# Reshaping a nanobody against the toxin RelE

The starting design is a nanobody that sits across two helices and a loop of the addiction module toxin RelE from Candidatus Synechococcus spongiarum.

Target sequence: MATGRRLEHSGEFERALQSFAKKDRRLREQVGKVLELRLQQGPGNDPKLQRVEGCPVFKTRIPAQGRGKRGGARVIYYCDHERLLPLFIYIKSKKENTNREDIGQIRNALQAAGLWPE

Starting nanobody: QVQLQESGGGLVQPGGSLRLSCAASGLTSSNPYIGWFRQAPGKEREFVAMINTGHGITDYADSVKGRFTISRDNGKNTVYLQMDSLKPEDTAVYYCAALRRGSWFYDRPESYASWGQGTQVTVSS

Predicted starting complex, target first:
Amino acid sequence: MATGRRLEHSGEFERALQSFAKKDRRLREQVGKVLELRLQQGPGNDPKLQRVEGCPVFKTRIPAQGRGKRGGARVIYYCDHERLLPLFIYIKSKKENTNREDIGQIRNALQAAGLWPE
Amino acid sequence: QVQLQESGGGLVQPGGSLRLSCAASGLTSSNPYIGWFRQAPGKEREFVAMINTGHGITDYADSVKGRFTISRDNGKNTVYLQMDSLKPEDTAVYYCAALRRGSWFYDRPESYASWGQGTQVTVSS
């Protein structure tokens, strides 16, 4: 049993997900399936993000499923042995990697959660 | 533990309004979602609306968008479902529920661990 790690919720992530899910009704389900697996098993082989002051922040791919031209989505999440916190979501067809503005949003989310080192 | 109690159900004419209340205790930061579900006779419970009592974000089933509004009081102890423009198809027992710790899918009844006893809403001439 993945025993003490809890799923924490960010309003910013939820708003972004709701916006993307209007265009792809299966996206929330697919995000949830991946994140529940990471909650139970940890980040596995997901790449660790750089430039976040060593915080355990990872990127995971959300499979391209369902109808239309959804493309692959990417979720950035914080994960340690106590919690998993989804931070940021983007669509691969709109950007390849996170930029400086995205890193700023991630930092702000970590600061709001009390997880950013001072 | 989370405890939930619904109130405010009743009989109303089509086009009328009701406001349901869900009194909640024991909510924590790890399970801040409250959902409303409904169950008509012979049917499965279906998602109606949810609110995160922390950051306030909501979602609605397509069948109730624009007619129902979920909200919370400032103390976050009571969640409301304002139901306007009611239709006979809205007739059901309405339940509030708290999302299970670690669950993601707030639109699925099986993701909820704590349920109220339900309140009957009947929309009839």
């Amino acid at each position: 049993m993945a025993t003490g790690r809890r799923l924490e919720h960010s309003g910013e992530f939820e708003r972004a997900l709701q916006s993307f899910a209007k265009k792809d009704r299966r996206l929330r389900e697919q995000v949830g399936k991946v994140l529940e697996l990471r909650l139970q098993q940890g980040p596995g082989n997901d790449p660790k993000l750089q430039r976040v002051e060593g915080c355990p922040v990872f990127k995971t791919r959300i499979p391209a499923q369902g109808r239309g031209k959804r493309g692959g989505a990417r979720v950035i999440y914080y994960c340690d042995h106590e919690r998993l916190l989804p931070l940021f979501i983007y669509i691969k067809s709109k950007k390849e990697n996170t930029n400086r503005e995205d890193i700023g949003q991630i930092r702000n989310a970590l600061q709001a959660a009390g997880l950013w080192p001072e | 533990q989370v405890q939930l109690q619904e109130s405010g159900g009743g009989l109303v004419q089509p086009g009328g309004s009701l406001r349901l209340s869900c009194a909640a205790s024991g909510l924590t930061s790890s399970n801040p979602y409250i959902g409303w579900f409904r169950q008509a006779p012979g049917k499965e419970r279906e998602f109606v609306a949810m609110i995160n009592t922390g950051h306030g974000i909501t979602d609605y089933a397509d069948s109730v968008k624009g007619r129902f509004t979920i909200s919370r009081d400032n103390g976050k102890n009571t969640v409301y479902l304002q139901m306007d423009s009611l239709k006979p198809e809205d007739t059901a027992v309405y339940y509030c529920a708290a999302l299970r710790r670690g669950s993601w899918f707030y639109d699925r009844p099986e993701s909820y661990a704590s349920w109220g006893q339900g309140t009957q809403v009947t929309v009839s001439s």

All structures and outcomes here are model predictions, with no experiment behind them. Numbering runs sequentially along each chain, without an antibody scheme.

In the nanobody's CDR1, Y33 hydrogen-bonds to RelE's H9 and E14. CDR2 lies along target residues S10 to Q18. In CDR3, W104 nestles among RelE's hydrophobic L7, F13, L17, V31 and L35, while F105, Y106 and R108 meet the helix running from R28. Each design is compared with the best so far, called the baseline.

## 1. I57F+G102N

Problem: What do larger side chains in CDR2 and CDR3 bring?

Solution: I57F+G102N greatly improves predicted binding and becomes the baseline. F57 keeps isoleucine's contacts with RelE's E14 and R15, trading G11 for Q18. Where glycine only grazed the target, N102 hydrogen-bonds to the backbone of R5 and L7. Either replacement could account for the gain.

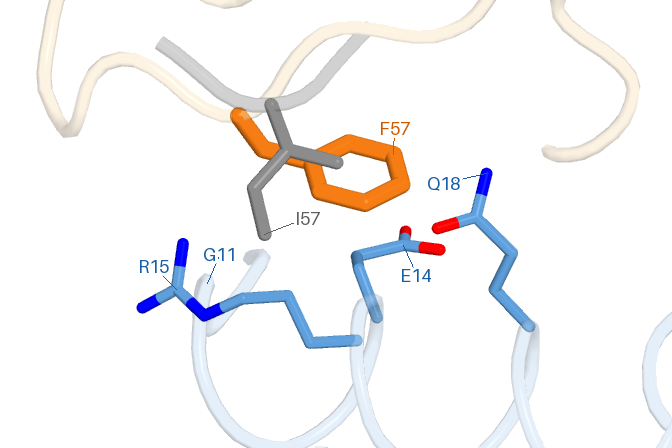
I57F beside RelE's G11, E14, R15 and Q18, with the old side chain gray, the new orange and target residues blue. Throughout, dashed lines are the polar contacts of just the one model drawn; the description keeps to bonds found in a majority of the models.

## 2. F57Y+N102G

Problem: What if the ring gains a hydroxyl and glycine returns?

Solution: Predicted affinity decreases sharply with F57Y+N102G, and the nanobody cannot be placed reliably. Glycine cannot make asparagine's side-chain bonds to the target loop, though tyrosine may share the blame.

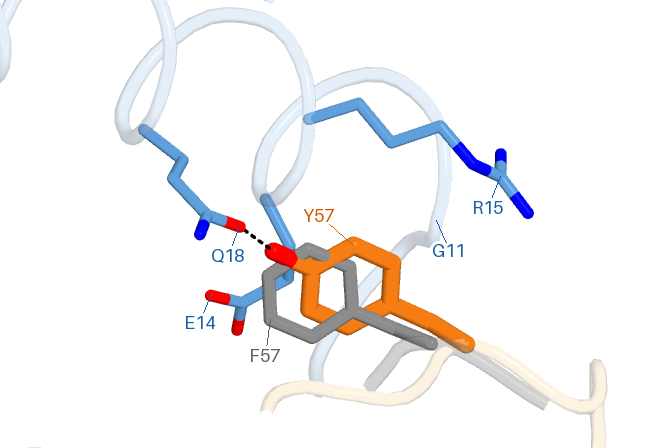
F57Y near RelE's G11, E14, R15 and Q18.

## 3. N102W+S103I

Problem: How does hydrophobic bulk fare in CDR3?

Solution: N102W+S103I badly underperforms in silico, leaving the pose uncertain. Baseline N102 bonds to RelE's backbone and S103 skims its L7 and H9, so larger, greasier residues may sacrifice bonds and crowd that loop.

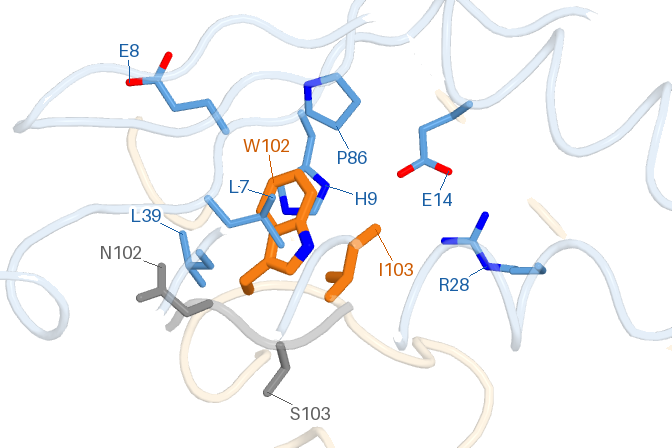
N102W+S103I laid onto the baseline pose, near RelE's L7, E8, H9 and L39.

## 4. H55Y+Y106H

Problem: Can a CDR2 histidine and a CDR3 tyrosine trade places?

Solution: With H55Y+Y106H, predicted binding is much reduced. In the baseline, H55 rests against RelE's S10 and G11, and Y106 against R28. The variant gives no dependable structure to show which change matters.

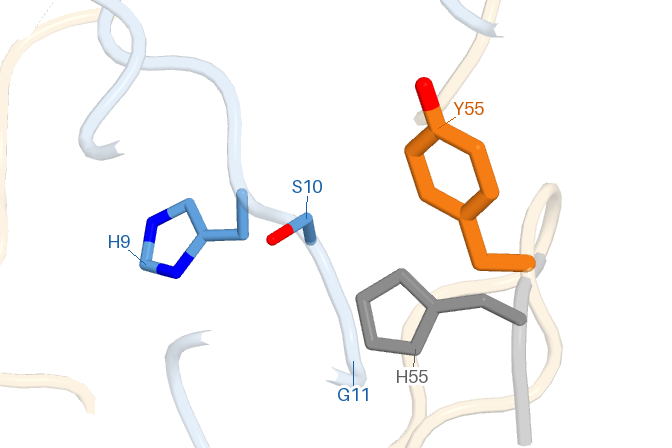
H55Y alongside RelE's H9, S10 and G11.

## 5. H55N+W104F

Problem: What happens when side chains in CDR2 and CDR3 shrink?

Solution: Predicted affinity increases, making H55N+W104F the baseline. N55 exchanges histidine's packing for a hydrogen bond to RelE's E14, whose carboxylate suits an amide donor, and the nanobody's N52 joins in. F104 loses tryptophan's bonding to target R28 but retains L7, G32 and L35. The two contributions cannot be separated.

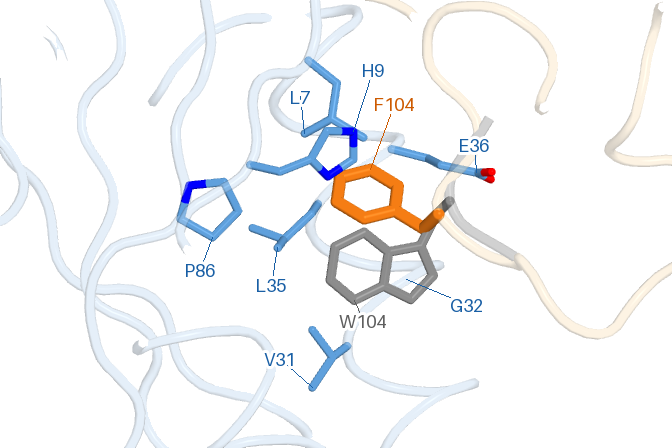
W104F among RelE's L7, V31, G32 and L35.

## 6. F57L+F104I

Problem: Can branched side chains stand in for these phenylalanines?

Solution: Predicted affinity is far lower for F57L+F104I, with no trustworthy pose. Baseline F57 covers RelE's E14, R15 and Q18, and F104 covers L7, G32 and L35. Both replacements remain hydrophobic, suggesting that shape matters at one or both sites.

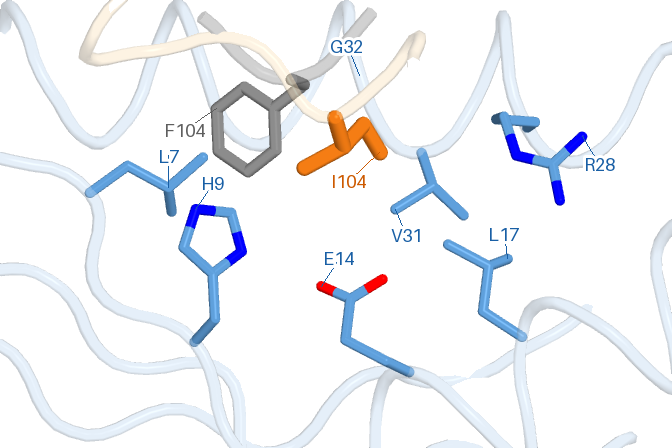
F104I amid RelE's L7, L17, V31 and G32.

## 7. S103I+R108Y

Problem: What follows from a less polar CDR3?

Solution: S103I+R108Y strongly reduces predicted binding, and the complex is unresolved. Tyrosine cannot reproduce the baseline's salt bridge from R108 to RelE's E29. Isoleucine may also fit poorly where serine just brushes target L7.

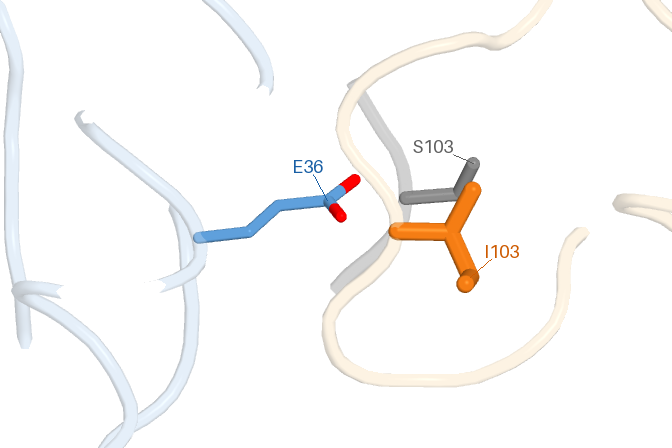
S103I shown with RelE's E36.

## 8. P32L+Y106S

Problem: How does leucine in CDR1 combine with serine in CDR3?

Solution: P32L+Y106S underperforms in silico by a wide margin. L32 gives up proline's contact with RelE's H9, and S106 scarcely reaches R28, where tyrosine rested. The bond from nanobody Y33 to H9 also disappears, so the disturbance may spread to neighbors.

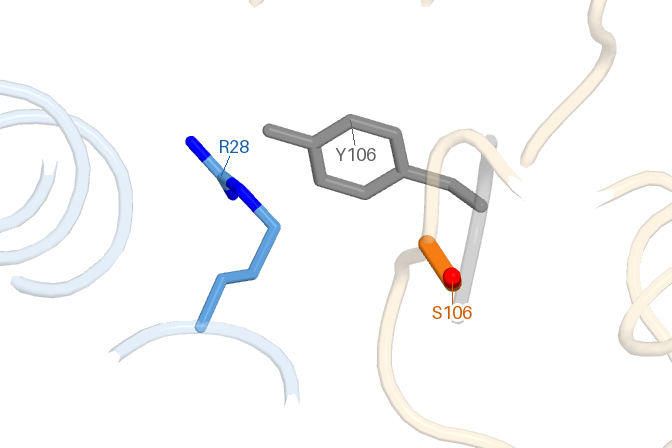
Y106S next to RelE's R28.

## 9. R101Y+F104R

Problem: What if CDR3 carries its arginine at another position?

Solution: R101Y+F104R has much lower predicted affinity and no credible placement. Baseline R101 bonds to the backbone of RelE's G4, while F104 lies against L7 and L35. Putting a charge among those leucines is plausibly costly.

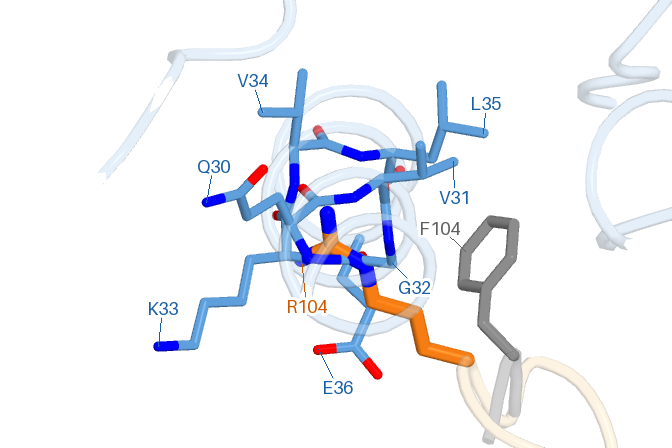
F104R laid onto the baseline pose, beside RelE's Q30 through E36.

## 10. S29F+P32R

Problem: How does CDR1 respond to an aromatic ring and a positive charge?

Solution: S29F+P32R outperforms the baseline in silico and takes its place. Position 29 has no lasting target contact before or after, and R32 drops proline's contact with RelE's H9, so direct contacts do not explain the gain. Elsewhere, nanobody R101 and F104 gain backbone hydrogen bonds to target L7 and E36 respectively, while N102 loses its bonds to the target loop.

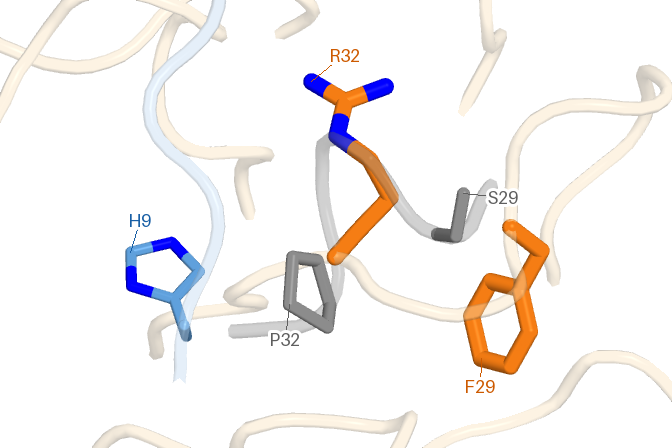
S29F+P32R with RelE's H9.

## 11. Y33I+N102G

Problem: What comes of removing polar groups from CDR1 and CDR3?

Solution: Y33I+N102G reduces predicted binding. I33 still touches RelE's H9 but lacks tyrosine's hydrogen bonds to H9 and E14, and nanobody N52 and N55 also release E14. Position 102 makes only glancing contact either way, so the broken polar network seems the likelier cause.

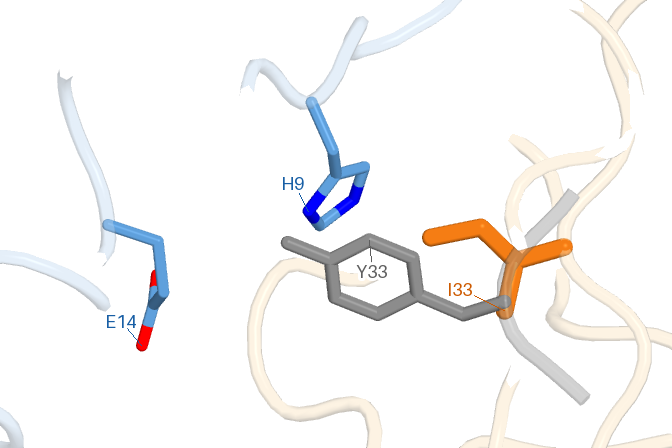
Y33I facing RelE's H9 and E14.

## 12. R101P+F104Y

Problem: How do a proline and an extra hydroxyl affect CDR3?

Solution: Predicted affinity decreases with R101P+F104Y. Proline, lacking a backbone NH, loses R101's main-chain bond with RelE's L7. The pose shifts, and Y104 bonds to target E14 while nanobody Y33 and N52 let go of it. The new bond may come at their expense.

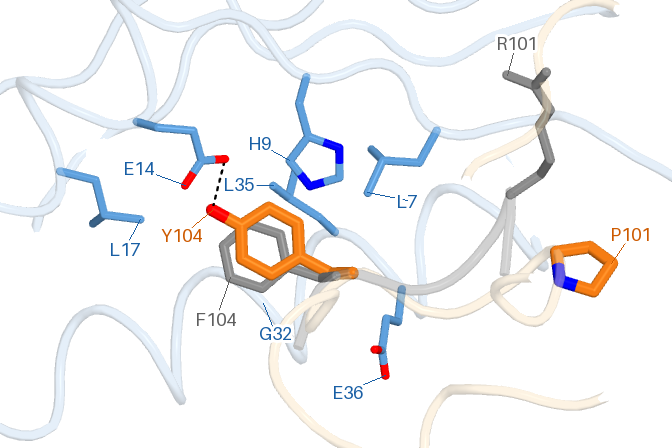
R101P+F104Y near RelE's L7, H9, E14 and E36.

## 13. Y33H+R108Y

Problem: What do histidine in CDR1 and tyrosine in CDR3 offer?

Solution: Predicted binding is greatly reduced by Y33H+R108Y. H33 preserves the hydrogen bond to RelE's E14 but not to H9. Y108 forfeits the salt bridge with target E29 and merely grazes R25, suggesting that little compensates for the lost charge pairing.

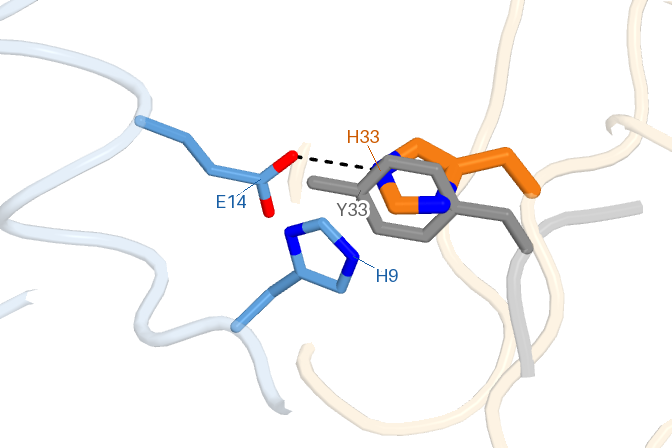
Y33H beside RelE's H9 and E14.

## 14. F57Y+Y106L

Problem: What if CDR2 gains a tyrosine while CDR3 gives one up?

Solution: F57Y+Y106L heavily underperforms in silico and yields no reliable pose. Baseline Y106 only brushes RelE's R28, whereas F57 lies across E14, R15 and Q18. That points tentatively to position 57, although Y106 could help shape its own loop.

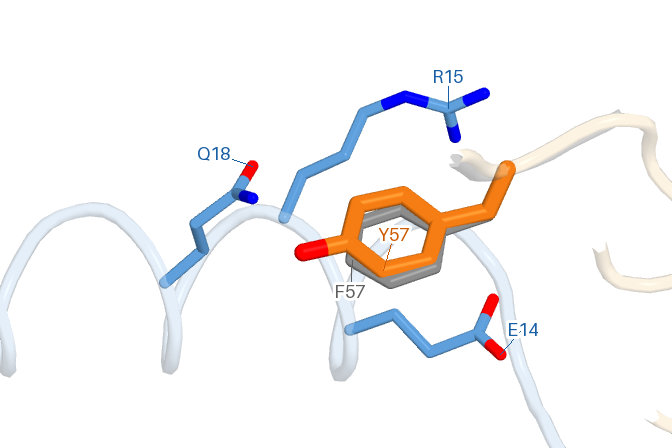
F57Y laid onto the baseline pose, by RelE's E14, R15 and Q18.

## 15. F57Y+R101K

Problem: How does a chemically conservative pair fare?

Solution: Predicted affinity is far lower with F57Y+R101K. K101 retains arginine's contact with RelE's R6 and its backbone bond with L7. Y57 keeps target E14 but loses R15 and Q18, which may explain part of the drop.

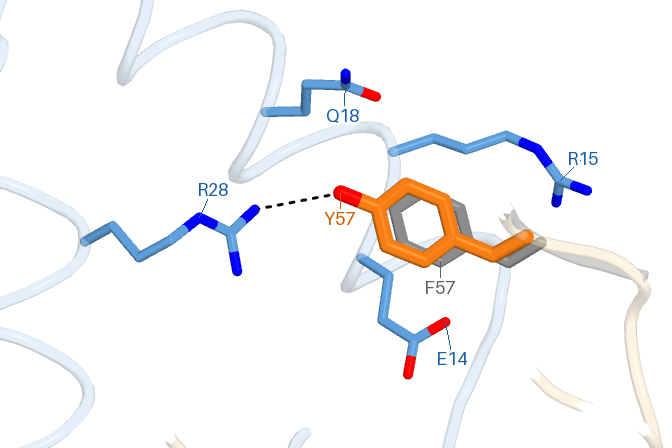
F57Y with RelE's E14, R15, Q18 and R28.

## 16. F57Y+R101M

Problem: What if the same tyrosine comes with an uncharged residue at 101?

Solution: F57Y+R101M lowers predicted affinity. M101 preserves the contacts with RelE's R6 and L7, and Y57 touches E14 and R15 while bonding to Q18. However, nanobody N52 and N55 lose their bonds to E14, perhaps outweighing the new one.

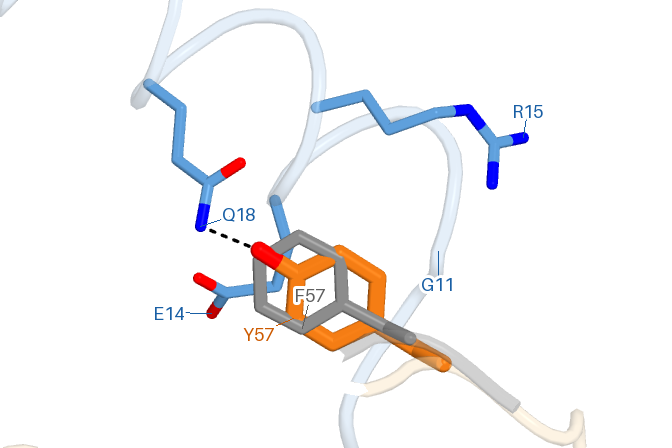
F57Y against RelE's G11, E14, R15 and Q18.

## What RelE wants from a binder

The best design overall is design 10, carrying S29F+P32R+H55N+I57F+G102N+W104F. Its predicted binding is greatly improved over the start, and its interface is modelled with confidence.

Final nanobody: QVQLQESGGGLVQPGGSLRLSCAASGLTFSNRYIGWFRQAPGKEREFVAMINTGNGFTDYADSVKGRFTISRDNGKNTVYLQMDSLKPEDTAVYYCAALRRNSFFYDRPESYASWGQGTQVTVSS

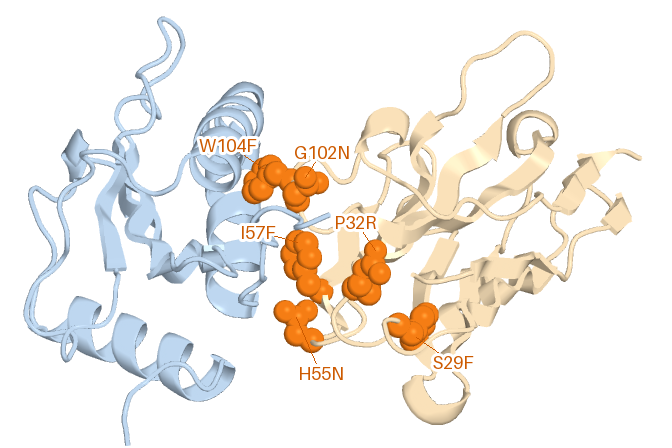
The final complex, with RelE pale blue, the nanobody pale orange and side chains that differ from the start as orange spheres.

Because replacements come in pairs, preferences at single positions are inferences. The predictions favor hydrogen-bond donors around RelE's E14, supplied by nanobody Y33, N52 and N55. Beside them, they favor phenylalanine at 57 against target E14, R15 and Q18, with the nanobody's D59 bonding to Q18.

In CDR3, they favor phenylalanine at 104 in the hydrophobic patch of RelE's L7, L17, V31 and L35, with F105 along the adjoining helix. Nanobody D107 and R108 provide opposite charges for target R28 and E29. Position 101 holds target L7 through its backbone, a bond that arginine, lysine and methionine all allow. Nanobody F29 and R32 are favored together despite making no steady contact.

The predictions argue against tyrosine or leucine at 57, against isoleucine, arginine or tyrosine at 104, and against proline at 101. Every pair that replaces Y33, S103, Y106 or R108 also underperforms in silico, as does every design that breaks hydrogen bonds to RelE's E14, even when it forms new ones.